# Tuning an antibody Fv against an Aquificota cupin

Target, a cupin from Aquificota: MAQVVSTQEREFSPLSPTKKVLLNQEGLRSILFCLKEGQRIPLHTSPYRVITLVLSGRGMFFLGSEENSVELKEGDYVFYERQEPHGFYALEDMVVLAFVF

Starting Fv: VH: QVQLVQSGAEVKKPGASVKVSCKASGYVFFYYDIHWVRQAPGQGLEWVGWIDPRNGDTFYAQKFRGRVTMTRDTSISTAYMELSRLRSDDTAVYYCARLTLVFDDDGNAENPWGRGTLVTVSS VL: QAVLTQPPSVSGAPGQRVTISCTGSSSNLGLPGAGHWYQQLPGTAPKLLIYEGSGRPSGVPDRFSGSKSGTSASLAITGLQAEDEADYYCQSIDLSINVLVFGGGTQLTVL

This is the structural model for those sequences.
Amino acid sequence: MAQVVSTQEREFSPLSPTKKVLLNQEGLRSILFCLKEGQRIPLHTSPYRVITLVLSGRGMFFLGSEENSVELKEGDYVFYERQEPHGFYALEDMVVLAFVF
Amino acid sequence: QVQLVQSGAEVKKPGASVKVSCKASGYVFFYYDIHWVRQAPGQGLEWVGWIDPRNGDTFYAQKFRGRVTMTRDTSISTAYMELSRLRSDDTAVYYCARLTLVFDDDGNAENPWGRGTLVTVSS
Amino acid sequence: QAVLTQPPSVSGAPGQRVTISCTGSSSNLGLPGAGHWYQQLPGTAPKLLIYEGSGRPSGVPDRFSGSKSGTSASLAITGLQAEDEADYYCQSIDLSINVLVFGGGTQLTVL
Repeated sequence: MAQVVSTQEREFSPLSPTKKVLLNQEGLRSILFCLKEGQRIPLHTSPYRVITLVLSGRGMFFLGSEENSVELKEGDYVFYERQEPHGFYALEDMVVLAFVF
Repeated sequence: QVQLVQSGAEVKKPGASVKVSCKASGYVFFYYDIHWVRQAPGQGLEWVGWIDPRNGDTFYAQKFRGRVTMTRDTSISTAYMELSRLRSDDTAVYYCARLTLVFDDDGNAENPWGRGTLVTVSS
Repeated sequence: QAVLTQPPSVSGAPGQRVTISCTGSSSNLGLPGAGHWYQQLPGTAPKLLIYEGSGRPSGVPDRFSGSKSGTSASLAITGLQAEDEADYYCQSIDLSINVLVFGGGTQLTVL
């Protein structure tokens, strides 16, 4: 059945990124990340496919490696295949919505 | 391969300063904070602070504020920790590390630590 | 006192199960996604063992497991082996004092 979720409850921390699981269904999660400038989600792999969408701000998104990164801003998103290394670094305060499926 | 290589052991007298280096390789240096953690003989781990290597911003544990300075040289991917006005209770192994504070749900990130630098403060 | 409290030591025989506790507060272990465990073998640097209460990095045996409830975390080791003899530290951010904190450490002895 449908579930309505909001991305408007945005909480930042000076010490680390925050994450909030907004939706957790079989085969699908959505996660909201809030990052202060200079924070990151490190380069890593996962068994899932991932879409990351910038809701606010801008950052460098790692595309298989940190050396192969691209700046994304509000409204941009990237898709990662299973086991594709990914992560991101905030160039300014940034809000990212991730879908993991 | 991701590595952090630290400078060698140091022996100092009380009141002196020490500067420990931490050279990173195998990743893009300025995307990750470098944390410094110390461990006195027979004691636990104590967080000293961190540096953001992109812009040089630092955050120090209150106990060390006024005595610690963390710097970096991005051209050689190296972070430094300098501790001044040394006391005998500053004798410890000083580690540099990349500490991941928040993971994606699957957690397959590199979390390297240096091998540590022994600093001995004795009169 | 210590921000994160661990027992100073625990022991067990090979093949047994041991647990190591870590008690904190709402400003650290009570935070979503907080609570990590490190293993430090004698003479070596610490190594990440458990992340965010229960996650296990690639290469860590599944006999190591973690759990978190409220403001407390627990590390469990089953099928205890001699090589597990080490010091174990819990770690978290703490937003009330704006630092990273380690627990005092727990020395595990395999008898």

The site combined charged and nonpolar patches. Heavy CDR1 lay against target R40, F62, E66 and Y89, while heavy CDR3 reached target K19, R29, P42 and H44. Both antibody chains touched target L15, in a loop.

All structures and binding outcomes here came from computation, and none was measured. Numbering runs sequentially along each chain, and the baseline means the best design up to that point.

## 1. Heavy V28I and D105E

Heavy V28 rested against target E66 and E67, and heavy D105 formed salt bridges with target K19 and R29. The design ranked far worse than the start and was dropped. Its binding pose was too uncertain to reveal which change was responsible.

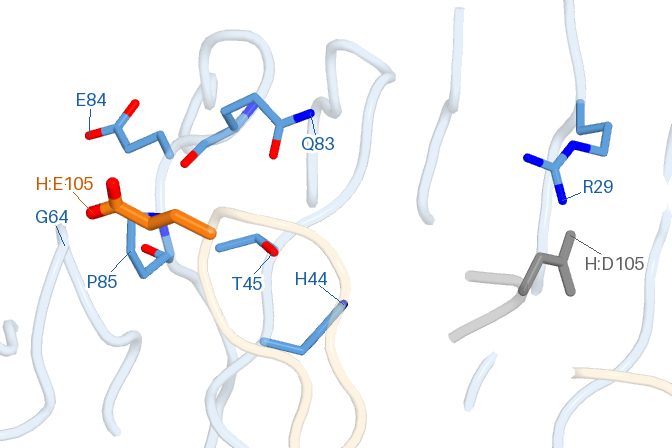
Heavy D105E laid onto the starting pose near target R29, H44 and T45, with the old side chain gray, the new one orange and target residues blue. Dashes in these pictures mark polar contacts in a single prediction; only those that persist from model to model count as bonds in the text.

## 2. Heavy V28R, D57K, T100E and N108D

Heavy V28 touched target E66 and E67, and heavy T100 touched target P42. Heavy N108 grazed target L43 to T45, while heavy D57 had no stable contact. Predicted affinity rose sharply, making this the baseline.

Heavy E100 added a salt bridge to target R40, and heavy D108 made a backbone hydrogen bond with target T45. Heavy R28 kept valine's contacts, bringing positive charge beside two glutamates, while heavy K57 stayed unengaged. Better charge matching probably helped, though no change was isolated.

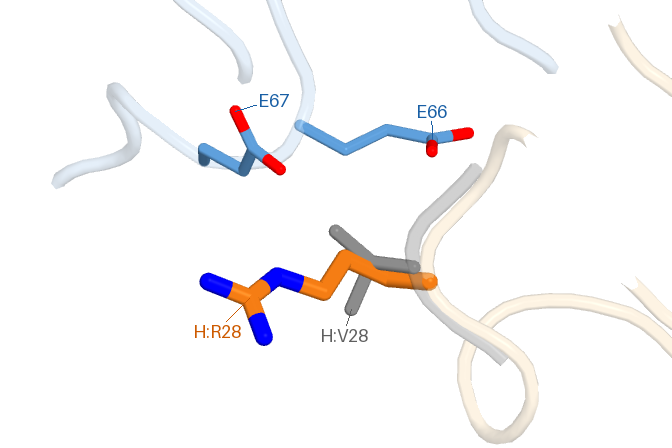
Heavy V28R beside target E66 and E67.

## 3. Heavy F30I and light G55K

Heavy F30 only brushed target Y89, and light G55 had no lasting contact. The pair was computed to be strongly unfavorable, so the baseline stood.

Heavy I30 remained peripheral, light K55 sat near the like-charged target K19, and heavy D105 traded contacts with target H44 and S46 for a bridge to R29. Either repulsion or altered loop support could have contributed.

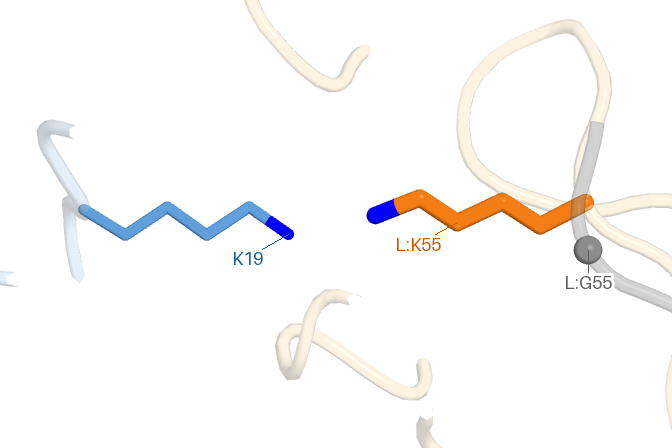
Light G55K near target K19.

## 4. Heavy Y32R and light I93L

Heavy Y32 lay against target R40, P42 and E66, hydrogen-bonding to E66 and the L43 backbone. Light I93 touched target L15. Predicted affinity fell steeply, and neither change was kept.

Heavy R32 retained only target P42, and light L93 merely skimmed target L15 and S16. Arginine likely suited this spot poorly, removing tyrosine's hydrogen bonds and adding positive charge near target R40.

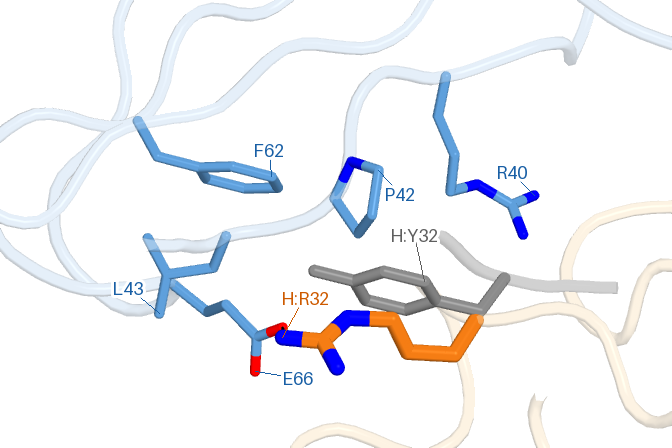
Heavy Y32R among target R40, P42, L43 and E66.

## 5. Heavy N55K and light G55K

Neither original residue contacted the target consistently. This design ranked better and became the baseline.

Heavy K55 formed a salt bridge with target E37, a plausible source of the gain. Light K55 again sat near target K19, so that proximity seemed tolerable, shifting suspicion in design 3 toward heavy F30I.

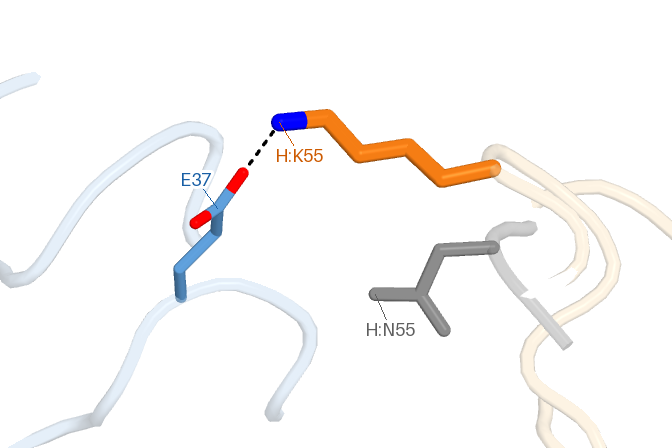
Heavy N55K with target E37.

## 6. Heavy Y31H and light V99Y

Heavy Y31 nestled among target M60, F62, E66 and Y89, hydrogen-bonding to target S69 and, through its own backbone, R40. Light V99 grazed target L15. With much lower predicted affinity, the design was discarded.

No reliable pose emerged. The smaller, more polar histidine may have covered this largely nonpolar patch poorly, though the light-chain change could also have mattered.

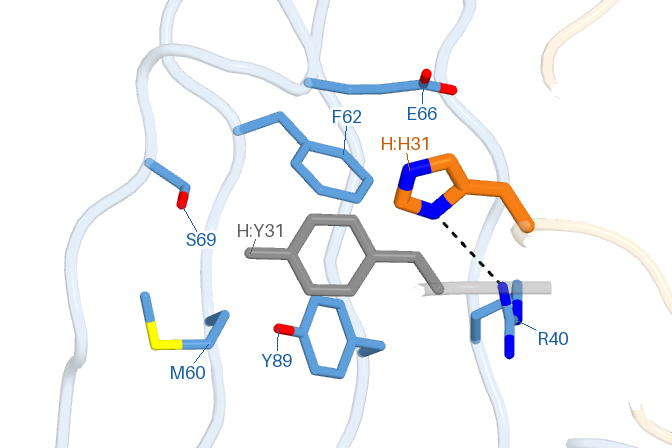
Heavy Y31H among target M60, F62, S69 and Y89.

## 7. Heavy F30W and D108G

Heavy F30 skimmed target Y89, and heavy D108 had no persistent contact in this baseline. The result ranked far worse and was set aside.

Neither replacement gained contacts, while heavy L101 lost its hold on target L15 and S16. Glycine may have loosened heavy CDR3, or tryptophan crowded CDR1, but the contacts did not settle it.

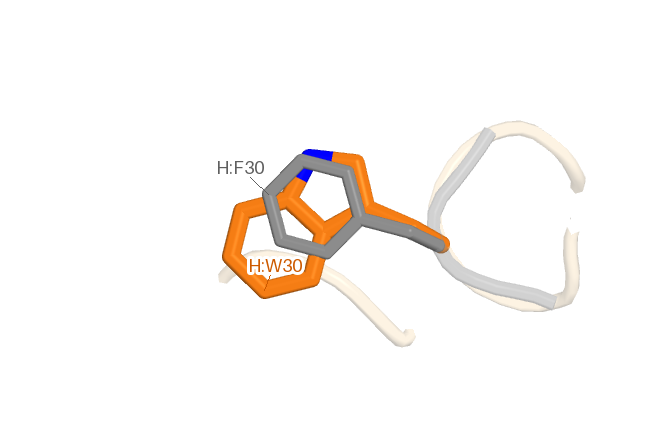
Heavy F30W, with no target residue close enough to draw.

## 8. Heavy Y31L and D106E

Heavy Y31 covered the patch around target F62, while heavy D106 bridged to target R29 and touched Y48. These changes were computed to be highly unfavorable and were not retained.

Heavy L31 lost target M60 and S69. Heavy E106 lay against target P47 and Y48 without the salt bridge. Both ring coverage and the acid's length may have mattered.

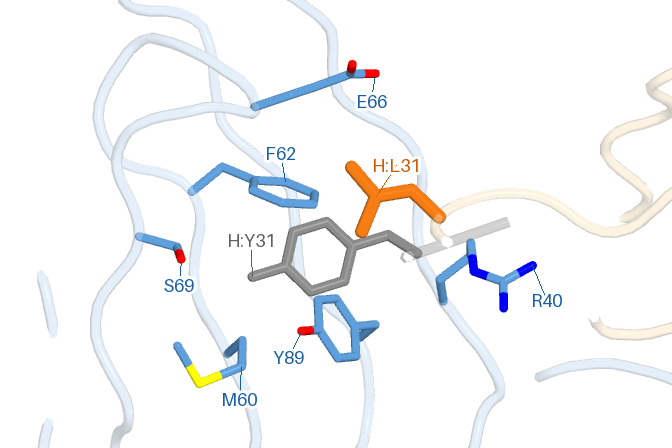
Heavy Y31L with target M60, F62, S69 and Y89.

## 9. Heavy Y31H and R54I

Heavy Y31 occupied its usual patch. Heavy R54 paired with target E37 and hydrogen-bonded to target Y89 and the L91 backbone. Predicted affinity was far lower, leaving the baseline in place.

The pose was unresolved. Isoleucine cannot supply arginine's charge or side-chain hydrogen bonds, which may have compounded the loss of tyrosine.

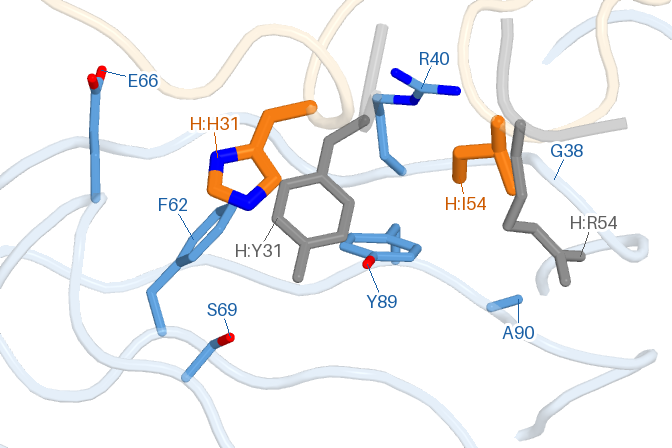
Heavy Y31H and R54I near target R40, F62 and Y89.

## 10. Heavy F30E and L101Y

Heavy F30 had marginal contact with target Y89, and heavy L101 leaned on target L15 and S16. The design ranked much worse and went no further.

Heavy E30 stayed marginal, and heavy Y101, perhaps too bulky, made no stable contact. Heavy F30 had now been replaced in three poorly ranked designs, suggesting a structural role, although it was never changed alone.

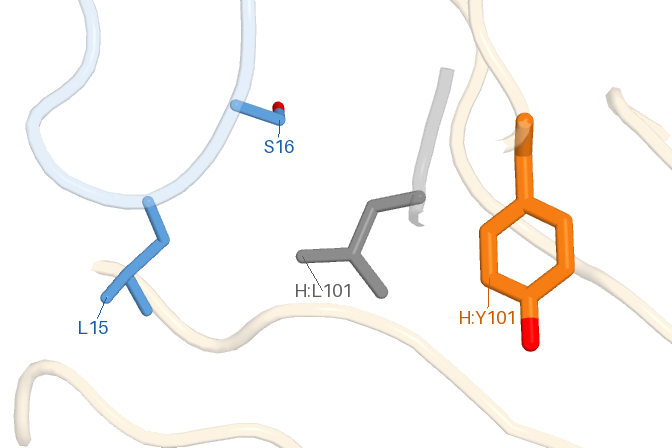
Heavy L101Y beside target L15 and S16.

## 11. Heavy Y31H, D33N, D52L and V102W

Heavy Y31 covered the target F62 patch, and heavy D33 bridged to target R40. Heavy D52 brushed target Y89, while heavy V102 touched target P17 and K19. The combination was computed to be very unfavorable and was dropped.

As in the other heavy Y31H designs, no dependable pose was found. Histidine was therefore suspect, but four simultaneous changes obscured the cause.

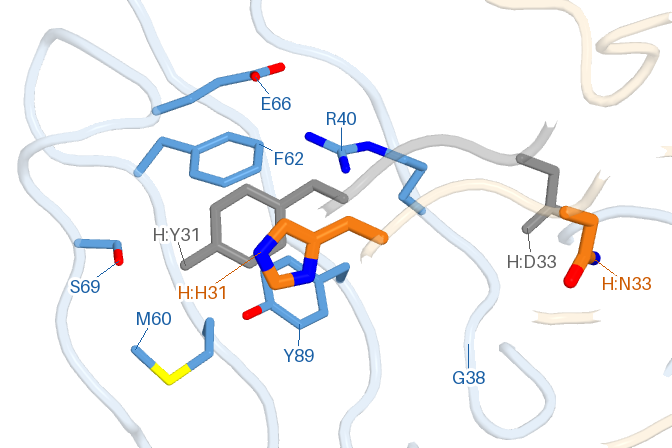
Heavy Y31H and D33N near target R40, F62 and Y89.

## 12. Heavy R28T and E100D

Heavy R28 contacted target E66 and E67, and heavy E100 engaged target R40 and P42. Predicted affinity was essentially unchanged, and the baseline was kept.

Heavy T28 lost target E67 but added a hydrogen bond to E66, keeping the backbone one. Heavy D100 still bridged to target R40. Preserving those main interactions probably explained the tie.

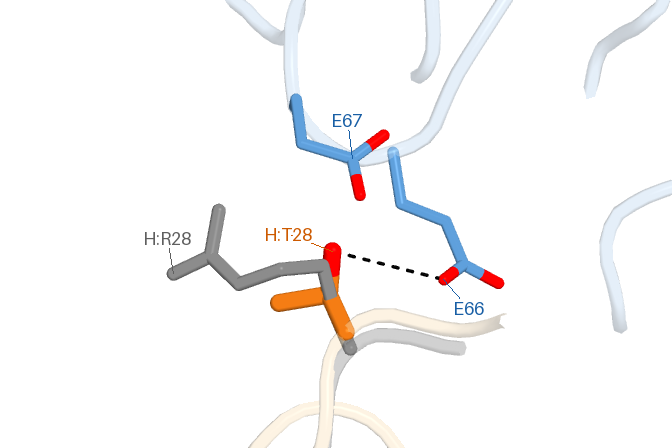
Heavy R28T beside target E66 and E67.

## 13. Heavy L101Q and light N98R

Heavy L101 rested on target L15 and S16, while light N98 grazed target P14 and L15. Predicted affinity rose, and both changes entered the baseline.

Heavy Q101 kept only target S16, and light R98 settled against target P14. Arginine's long side chain may have improved packing on this loop, or glutamine may have suited the polar serine.

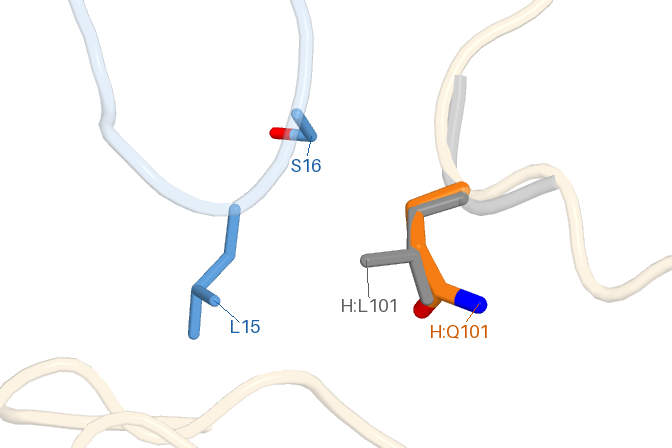
Heavy L101Q with target L15 and S16.

## 14. Heavy R28T, Y31F, D33S and V102N

Heavy R28 touched target E66 and E67, and heavy Y31 bonded to target S69 from its patch. Heavy D33 paired with target R40, and heavy V102 met target P17 and K19. This design ranked worse and was not adopted.

Heavy F31 preserved the ring packing but lost target S69, and heavy S33 replaced the salt bridge with a hydrogen bond. Heavy T28 gained a hydrogen bond to target E66, as did heavy N102 to target P17 and K19. Those additions apparently failed to offset the losses.

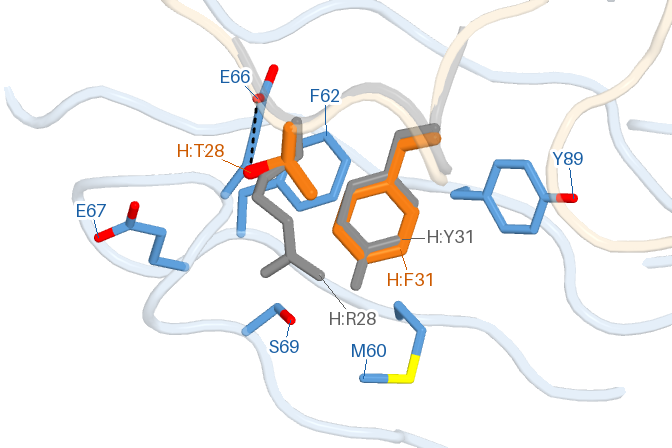
Heavy Y31F and R28T near target F62, E66, E67 and S69.

## 15. Heavy E100D and D108P

Heavy E100 bridged to target R40 and touched P42, while heavy D108 skimmed target H44 and T45. Predicted affinity was lower, so the baseline held.

Heavy D100 kept the bridge and heavy P108 stayed peripheral, but heavy D105 lost packing against target K19. Since heavy E100D was tolerated in design 12, proline's backbone constraint seemed the likelier cause.

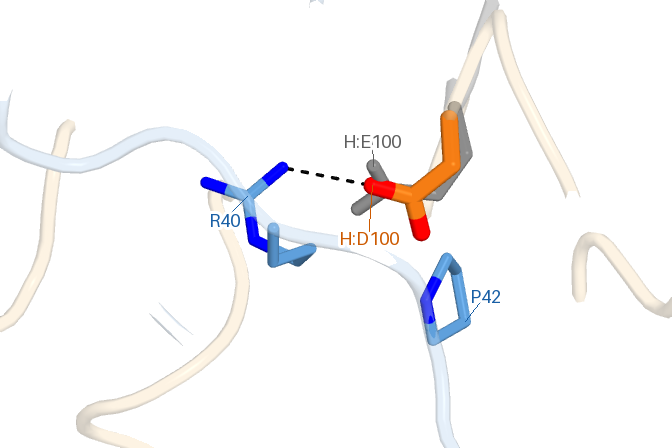
Heavy E100D beside target R40 and P42.

## The best design and what the target favored

Design 13 finished first, ranking far better than the start: VH: QVQLVQSGAEVKKPGASVKVSCKASGYRFFYYDIHWVRQAPGQGLEWVGWIDPRKGKTFYAQKFRGRVTMTRDTSISTAYMELSRLRSDDTAVYYCARLEQVFDDDGDAENPWGRGTLVTVSS VL: QAVLTQPPSVSGAPGQRVTISCTGSSSNLGLPGAGHWYQQLPGTAPKLLIYEGSKRPSGVPDRFSGSKSGTSASLAITGLQAEDEADYYCQSIDLSIRVLVFGGGTQLTVL

It carried heavy V28R, N55K, D57K, T100E, L101Q and N108D, plus light G55K and N98R.

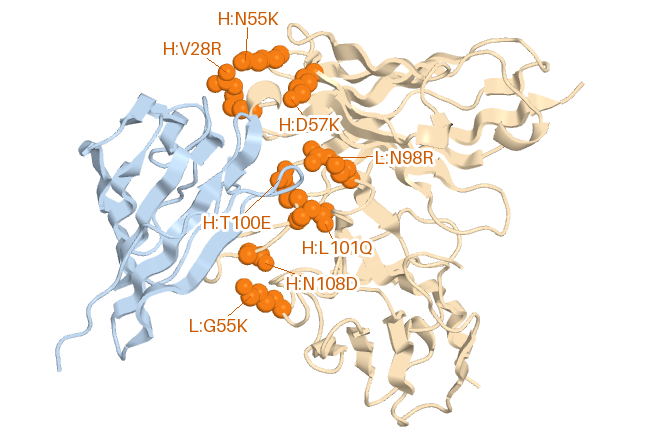
The final complex, with the target pale blue, the binder pale orange and side chains differing from the start as orange spheres.

The predictions favored tyrosines at heavy 31 and 32, combining ring packing with hydrogen bonds, surrounded by complementary charges. Target R40 was matched by heavy D33 and either acid at heavy 100, and target E37 by heavy R54 and K55. Short acids at heavy 105 and 106 served target K19 and R29. Around target P14 to P17, the preferred set was light I93, L95 and R98 with heavy Q101 and V102. Heavy 28, which bonded through its backbone, appeared to accept arginine or threonine.

Because changes always came in groups, these individual preferences remained inferences. The predictions argued against replacing either tyrosine, removing salt bridges, or putting large aromatics at heavy 101 and 102. They also favored keeping heavy F30 and avoiding glycine or proline at heavy 108, even though both positions made little contact with the target.